# Mutating a minibinder against a Rhodococcus anti-sigma-factor antagonist

Target, an anti-sigma-factor antagonist from Rhodococcus: MTVPQRIAAQVDSVPSGWSARPIRSDIPAERAVGAEFSAQKIEPDLVWIDVRGEIDIRNAHALHAFTHRQLEESIRMVVDLGAVEFFGAAGLSVFDDLDERARALNVRWALLSGRPVERLLRVADEAIAAKACKTREAALAAVAPVT

Starting binder, 94 residues: GKKKKKKKVKKFLKELKKLDKKNKDKELKKFVKAFEKTIPKLLKGNAEEALEKLAEKAGKNRKLIKIIALLINLLEDDVADFDFEEELKNIFEQ

Co-folded model of the target and the binder:
């Protein structure tokens, strides 16, 4: 039986300062036409992705690439879409591809939805709708470490 | 208003018919026929019933689900205008 490499982390600090905008991040923000993506490891094995702006055919490929790069670097992931102003049909494929890849990599993930995304979840695959959370607390619980 | 919504829906149907002719997809053909039948509900009553029927017709077909997603955004009052024609082409394109 192997011990998860992050269990021995000596800092069990209370990250009450945790926020949607990282104070400092080793993962550079990326700009695409109409949107911006950034990520922060808020725990050694958990990446939080912040998406802002409009998601549509202009940038869905960039969102796909950004999220998949982060997926390969962590075993827990939250995609925070709460600041998204418009979410088009092109963005739905990103969820399907991400869920498929996350299952292959045994990565636990969730999405934090705002109103534009919630609007489309009515017709999304049930598996994707089940990943949607309305609050940061729910998203964190959904990707909590397996005990 | 109601006239603007009718105009949007008519244009959406026209573009769907173009895709149907181009793609020779049996499921798309059935969907376009179902969409055409739901237009009165989309324009007069609660659009939720119309969208539910379309979702039933789409089943798990990801392309048809995206068409419904485009329609949802197109009919939403607080969604700014967007190029649904380009988005629609992208679903079947590549």
């Amino acid at each position: 039986m192997t011990v998860p490499q992050r269990i021995a982390a000596q800092v069990d600090s209370v990250p009450s300062g945790w926020s949607a905008r990282p104070i400092r991040s080793d993962i550079p923000a990326e700009r695409a036409v109409g949107a911006e993506f950034s990520a922060q490891k808020i725990e050694p094995d958990l990446v939080w992705i912040d998406v802002r702006g409009e998601i549509d055919i202009r940038n869905a490929h960039a969102l796909h690439a950004f999220t998949h790069r982060q997926l390969e670097e962590s075993i827990r992931m939250v995609v925070d879409l709460g600041a998204v102003e418009f979410f088009g049909a092109a963005g739905l494929s990103v969820f399907d591809d991400l869920d498929e890849r996350a299952r292959a990599l045994n990565v636990r993930w969730a999405l934090l939805s705002g109103r534009p995304v919630e609007r489309l979840l009515r017709v999304a695959d049930e598996a994707i709708a089940a990943k949607a959370c309305k609050t940061r607390e729910a998203a964190l619980a959904a990707v909590a470490p397996v005990t | 208003g109601k006239k603007k919504k009718k105009k949007k829906v008519k244009k959406f149907l026209k573009e769907l018919k173009k895709l149907d002719k181009k793609n020779k997809d049996k499921e798309l053909k059935k969907f376009v026929k179902a969409f055409e039948k739901t237009i009165p509900k989309l324009l007069k009553g609660n659009a939720e019933e119309a969208l539910e029927k379309l979702a039933e017709k789409a089943g798990k077909n990801r392309k048809l689900i995206k068409i419904i997603a485009l329609l949802i955004n197109l009919l939403e009052d607080d969604v700014a205008d967007f190029d649904f024609e380009e988005e629609l082409k992208n679903i079947f394109e590549q």

The binder's helix 4 lies against the target's Ala89, Leu120 and Val123. The following loop reaches target Phe86, Arg115 and Arg119, and helix 5 meets target Ile57. All structures and binding effects here come from computation rather than measurement. Each design is built from, and compared with, the best so far, called the incumbent. Mutations always refer to the binder.

## 1. Lys10→Arg

What is the net effect of Lys10→Arg on binding?

Prediction: Essentially none. This helix 1 position makes no lasting target contact with either positive side chain. The starting design remains the incumbent.

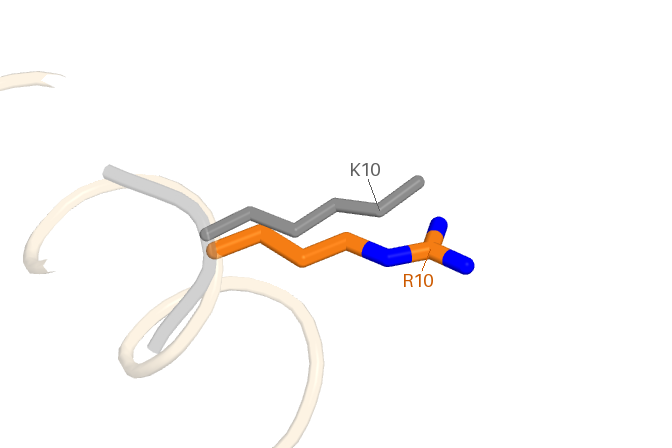
Lys10→Arg, with the old side chain gray and the new one orange; target residues, blue in close-ups, are too distant to appear. The close-ups each come from a single predicted structure, whose polar contacts are dashed; the description keeps to bonds found in a majority of the models.

## 2. Asp78→Glu

Is binding better after Asp78→Glu?

Prediction: No, it is much worse. In the loop, Asp78 forms a salt bridge with target Arg115, whereas glutamate finds no stable partner. Binder Asn73 gains a hydrogen bond to the target's Ala89 backbone, but Lys66 and Glu86 lose their packing on target Ala89 and Ile57. Since the charge is unchanged, side-chain length probably matters here.

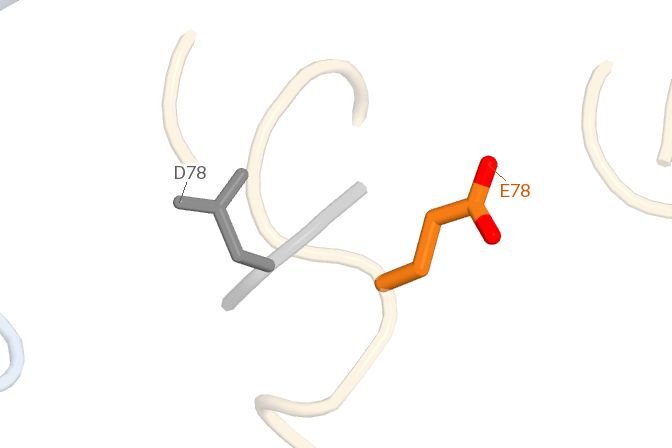
Asp78→Glu, with the old binder laid onto the new pose and no target residue within drawing range.

## 3. Ile65→Val/Ile72→Asn/Asp78→Arg

Does Ile65→Val/Ile72→Asn/Asp78→Arg help, hurt or leave binding alone?

Prediction: It hurts badly, and no reliable bound arrangement emerges. Both helix 4 isoleucines rest against target Val123 in the incumbent, and Ile72 also meets target Arg119 and Leu120. Lost nonpolar surface could be responsible, as could a positive charge replacing the partner of target Arg115.

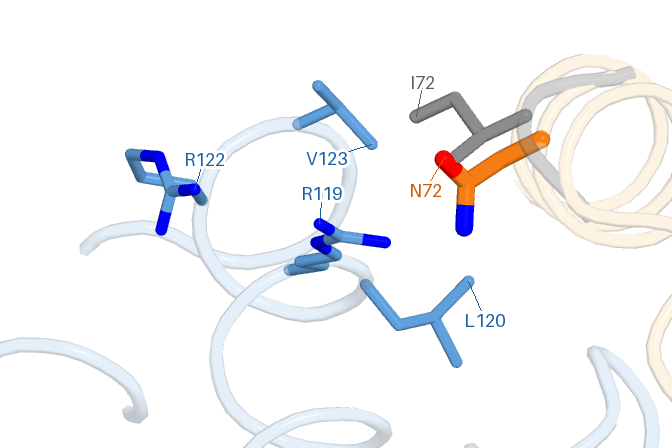
Ile72→Asn beside target Arg119, Leu120, Arg122 and Val123.

## 4. Asn73→Arg

What is the expected effect of Asn73→Arg?

Prediction: Sharply diminished binding, with the binder's placement uncertain. Asn73, on helix 4, sits against target Phe86 and hydrogen-bonds to the target's Phe87 backbone. A backbone partner offers little flexibility, so the bond likely depends on asparagine's particular reach and shape.

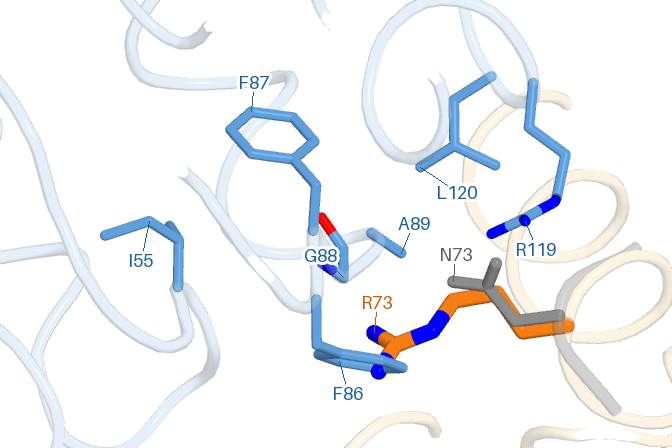
Asn73→Arg laid onto the earlier pose, near target Phe86, Phe87, Gly88 and Ala89.

## 5. Ile65→Tyr/Ile72→Met/Asn73→Ser

Is the binder improved by Ile65→Tyr/Ile72→Met/Asn73→Ser?

Prediction: It appears not; binding worsens greatly, and the complex cannot be modelled with confidence. Tyrosine and methionine reshape the surface facing target Val123 and Leu120, while serine may be too short for the bond to target Phe87. Their separate effects are unknown.

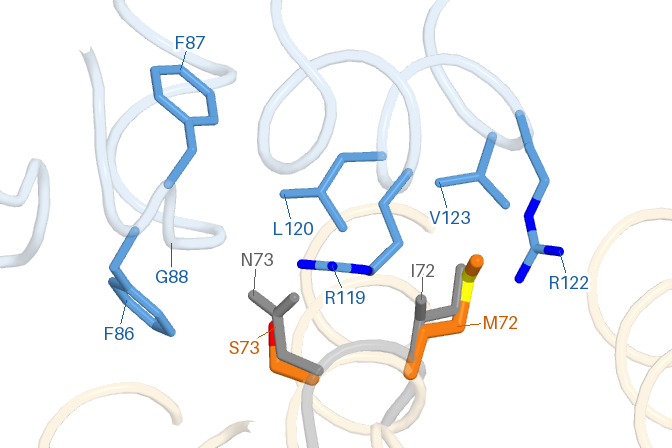
Ile72→Met/Asn73→Ser laid onto the earlier pose, near target Phe86, Phe87, Leu120 and Val123.

## 6. Arg62→Leu/Ala69→Leu/Glu87→Gln

Would Arg62→Leu/Ala69→Leu/Glu87→Gln be a gain or a loss?

Prediction: A large loss, with no dependable docking. Leucine cannot keep Arg62's salt bridge to target Asp96, and may be too bulky where Ala69 fits against target Ala89 and Leu120. Glutamine removes a negative charge near target Asp56, but any benefit is hidden in this combination.

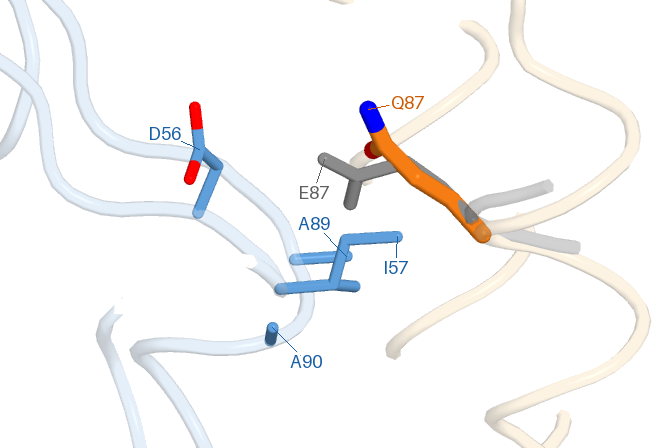
Glu87→Gln laid onto the earlier pose, near target Asp56 and Ile57.

## 7. Leu19→Tyr/Val79→Gly/Lys89→Glu

What net change follows Leu19→Tyr/Val79→Gly/Lys89→Glu?

Prediction: A steep drop in binding. Binder positions 19 and 89 have no regular target contact before or after. Glycine gives up Val79's packing on target Phe86 and may loosen the loop. Binder Ala80 now meets that ring, Asn73 gains contacts with target Gly88 and Ala89, and Lys66 leaves target Ala89. Position 79 is the natural suspect, though it is not tested alone.

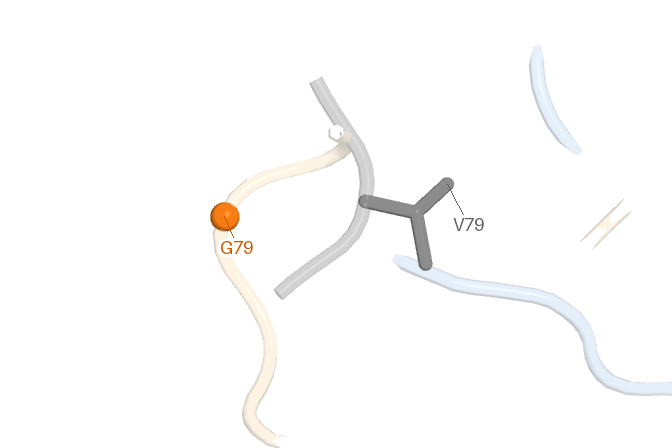
Val79→Gly, with the old binder laid onto the new pose and no target residue near enough to show.

## 8. Leu51→Trp/Lys66→Trp/Ala69→Gly

Is binding better after Leu51→Trp/Lys66→Trp/Ala69→Gly?

Prediction: No, far worse. Trp51 on helix 3 leans on target Arg122, which leucine only grazes, and Ile72 joins it. Trp66 covers target Ala89 and Ala90 but loses lysine's hydrogen bond to target Ser93. Gly69 hardly reaches target Ala89 and Leu120, while binder Asn73 and Glu86 lose packing too. The added bulk seemingly cannot replace the close central fit.

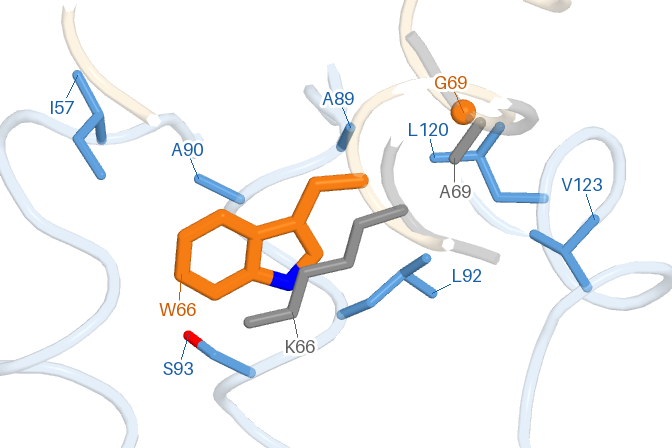
Lys66→Trp/Ala69→Gly near target Ala89, Ala90, Ser93 and Leu120.

## 9. Glu87→Pro

Is Glu87→Pro helpful, harmful or neutral?

Prediction: Very harmful, leaving the binding geometry unresolved. Glu87 lies against target Ile57, despite the nearby like charge of target Asp56. Replacing it may disturb that contact, and proline, lacking a backbone NH, could also distort helix 5.

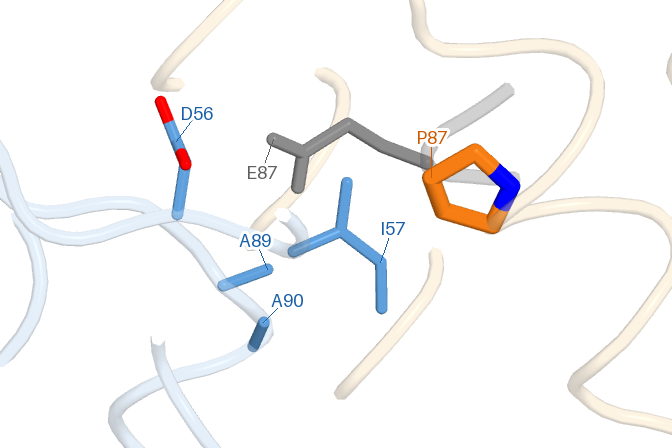
Glu87→Pro near target Asp56 and Ile57.

## 10. Lys66→Leu/Ile72→Pro/Glu86→Asp

How is Lys66→Leu/Ile72→Pro/Glu86→Asp expected to affect binding?

Prediction: It should weaken it greatly; no convincing complex is found. Leucine cannot hydrogen-bond to target Ser93, and aspartate has less reach toward target Ile57. Proline replaces a side chain touching three target residues and may bend helix 4. Any of these could contribute.

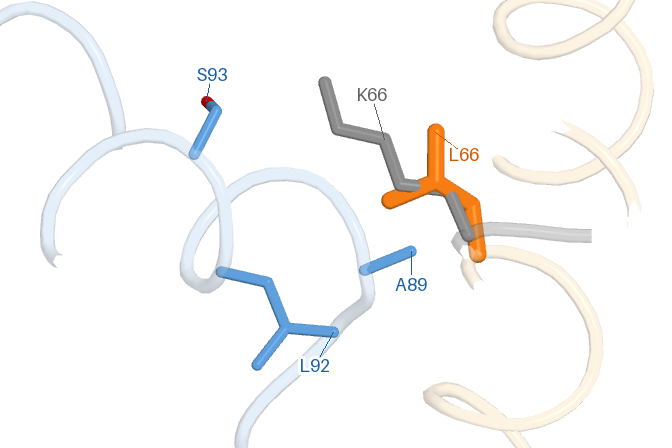
Lys66→Leu beside target Ala89, Leu92 and Ser93.

## 11. Lys66→Phe/Leu70→Lys/Glu87→Thr

Does Lys66→Phe/Leu70→Lys/Glu87→Thr improve the binder?

Prediction: Apparently not; binding is much poorer and the pose doubtful. Phenylalanine removes the polar partner of target Ser93, lysine brings charge to Leu70's nonpolar contact with target Ala89, and threonine shortens the side chain beside target Ile57. No single cause can be assigned.

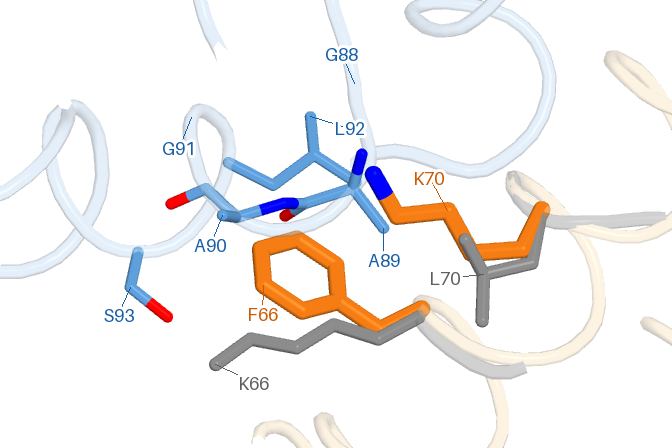
Lys66→Phe/Leu70→Lys laid onto the earlier pose, near target Ala89, Ala90 and Ser93.

## 12. Ile72→Met/Phe82→Asn/Glu87→Met

Is Ile72→Met/Phe82→Asn/Glu87→Met a gain or a loss?

Prediction: A heavy loss, without a trustworthy bound structure. Asparagine removes the aromatic loop side chain that meets target Phe86, while the methionines alter the surfaces facing target Leu120 and Ile57. Every design replacing Ile72 so far fares poorly, but always alongside other mutations.

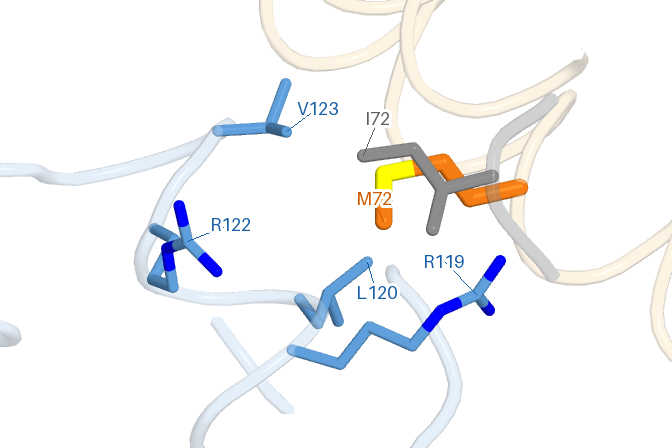
Ile72→Met beside target Arg119, Leu120, Arg122 and Val123.

## 13. Ala55→Lys/Arg62→Lys/Asn90→Asp

What is the net effect of Ala55→Lys/Arg62→Lys/Asn90→Asp?

Prediction: A gain in binding, and this design becomes the incumbent. From helix 3, Lys55 hydrogen-bonds to the target's Arg122 backbone, where alanine has no sustained contact. Lys62 forms salt bridges with target Asp96 and Asp125, whereas arginine pairs only with Asp96. Asp90 keeps asparagine's contact with target Ile57. The new polar links plausibly help, but the credit belongs to the set.

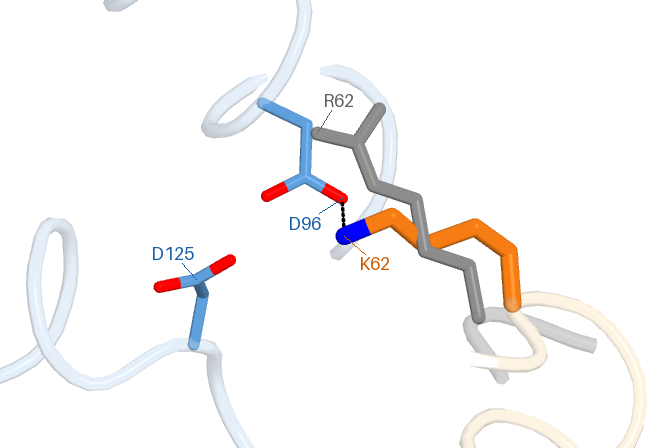
Arg62→Lys with target Asp96 and Asp125.

## 14. Leu70→Ile

Is binding better after Leu70→Ile?

Prediction: Yes, better, and the mutation is carried forward in a new incumbent. Both side chains lie against target Ala89, and binder Glu87 is no longer close to target Asp56. A subtle repositioning may ease that repulsion, though the contacts do not settle the cause.

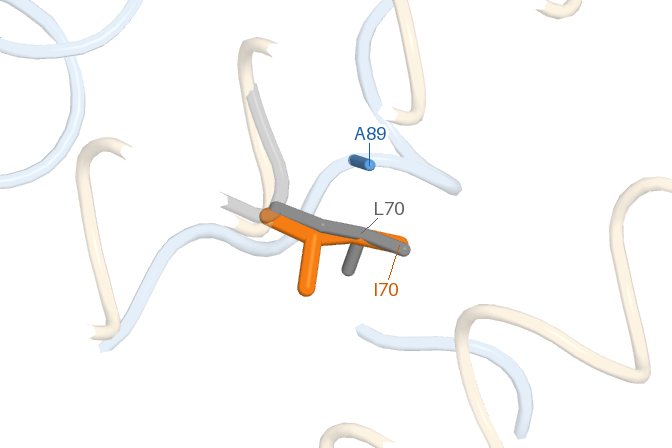
Leu70→Ile beside target Ala89.

## 15. Leu13→Tyr/Lys57→Glu/Glu86→Ala

Does Leu13→Tyr/Lys57→Glu/Glu86→Ala help, hurt or make no difference?

Prediction: It is about neutral, so the incumbent stays. Binder positions 13 and 57 hold no persistent target contact either way. Ala86 only brushes target Ile57, suggesting that glutamate's fuller contact is dispensable in this design.

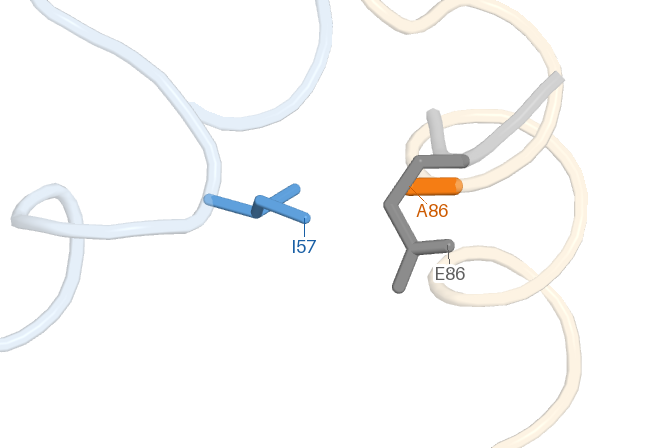
Glu86→Ala beside target Ile57.

## 16. Lys2→Leu/Glu48→Gln/Phe92→Met

What effect is expected from Lys2→Leu/Glu48→Gln/Phe92→Met?

Prediction: Little or none, and the incumbent is retained. Binder positions 2 and 92 do not steadily engage the target before or after. Neutral glutamine loses Glu48's salt bridge to target Arg122, while binder Ile72 gains contact with target Val123. The bridge may add little, or the changes may offset each other.

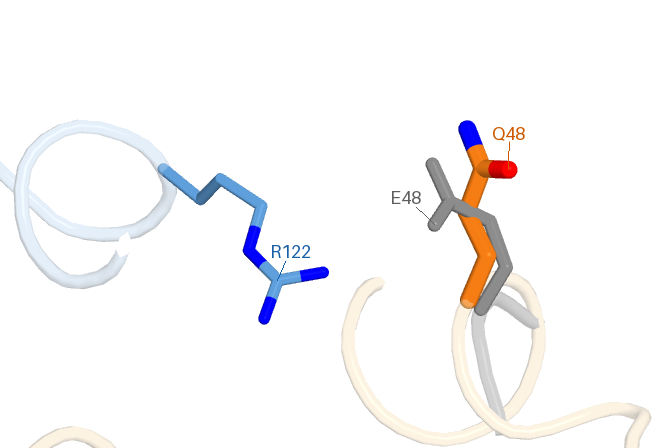
Glu48→Gln beside target Arg122.

## The resulting binder

Design 14 is the overall best: GKKKKKKKVKKFLKELKKLDKKNKDKELKKFVKAFEKTIPKLLKGNAEEALEKLKEKAGKNKKLIKIIAILINLLEDDVADFDFEEELKDIFEQ

It carries Ala55→Lys/Arg62→Lys/Leu70→Ile/Asn90→Asp and is predicted to bind far better than the starting design, with a confidently modelled interface. Some polar contacts vary between models: here Asp78 pairs with target Arg119, and neither Lys62's salt bridges nor Lys66's hydrogen bond appears.

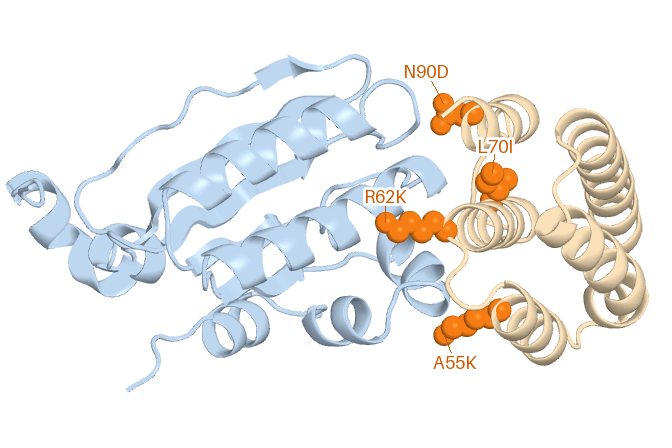
The final complex, with the target pale blue, the binder pale orange and the mutated side chains as orange spheres.

## What does this target want from a binder?

The predictions favor a closely fitted helix 4, with Ile65 and Ile68 against target Val123, Ile72 against target Arg119 and Leu120, small Ala69 over target Ala89 and Leu120, and Lys66 and Ile70 beside target Ala89. Single mutations give the clearest evidence: isoleucine is preferred to leucine at binder position 70, asparagine to arginine at 73, and aspartate to glutamate at 78.

Combined mutations more tentatively support nonpolar Val79 and Phe82 around target Phe86, and the trio of Lys55, Lys62 and Asp90. Binder Glu48 and Glu86 seem more replaceable.

The models argue against proline at binder position 87 and against designs that strip nonpolar contacts, remove the charged partners at 62 or 78, or combine bulkier side chains with other changes to helix 4's binding face.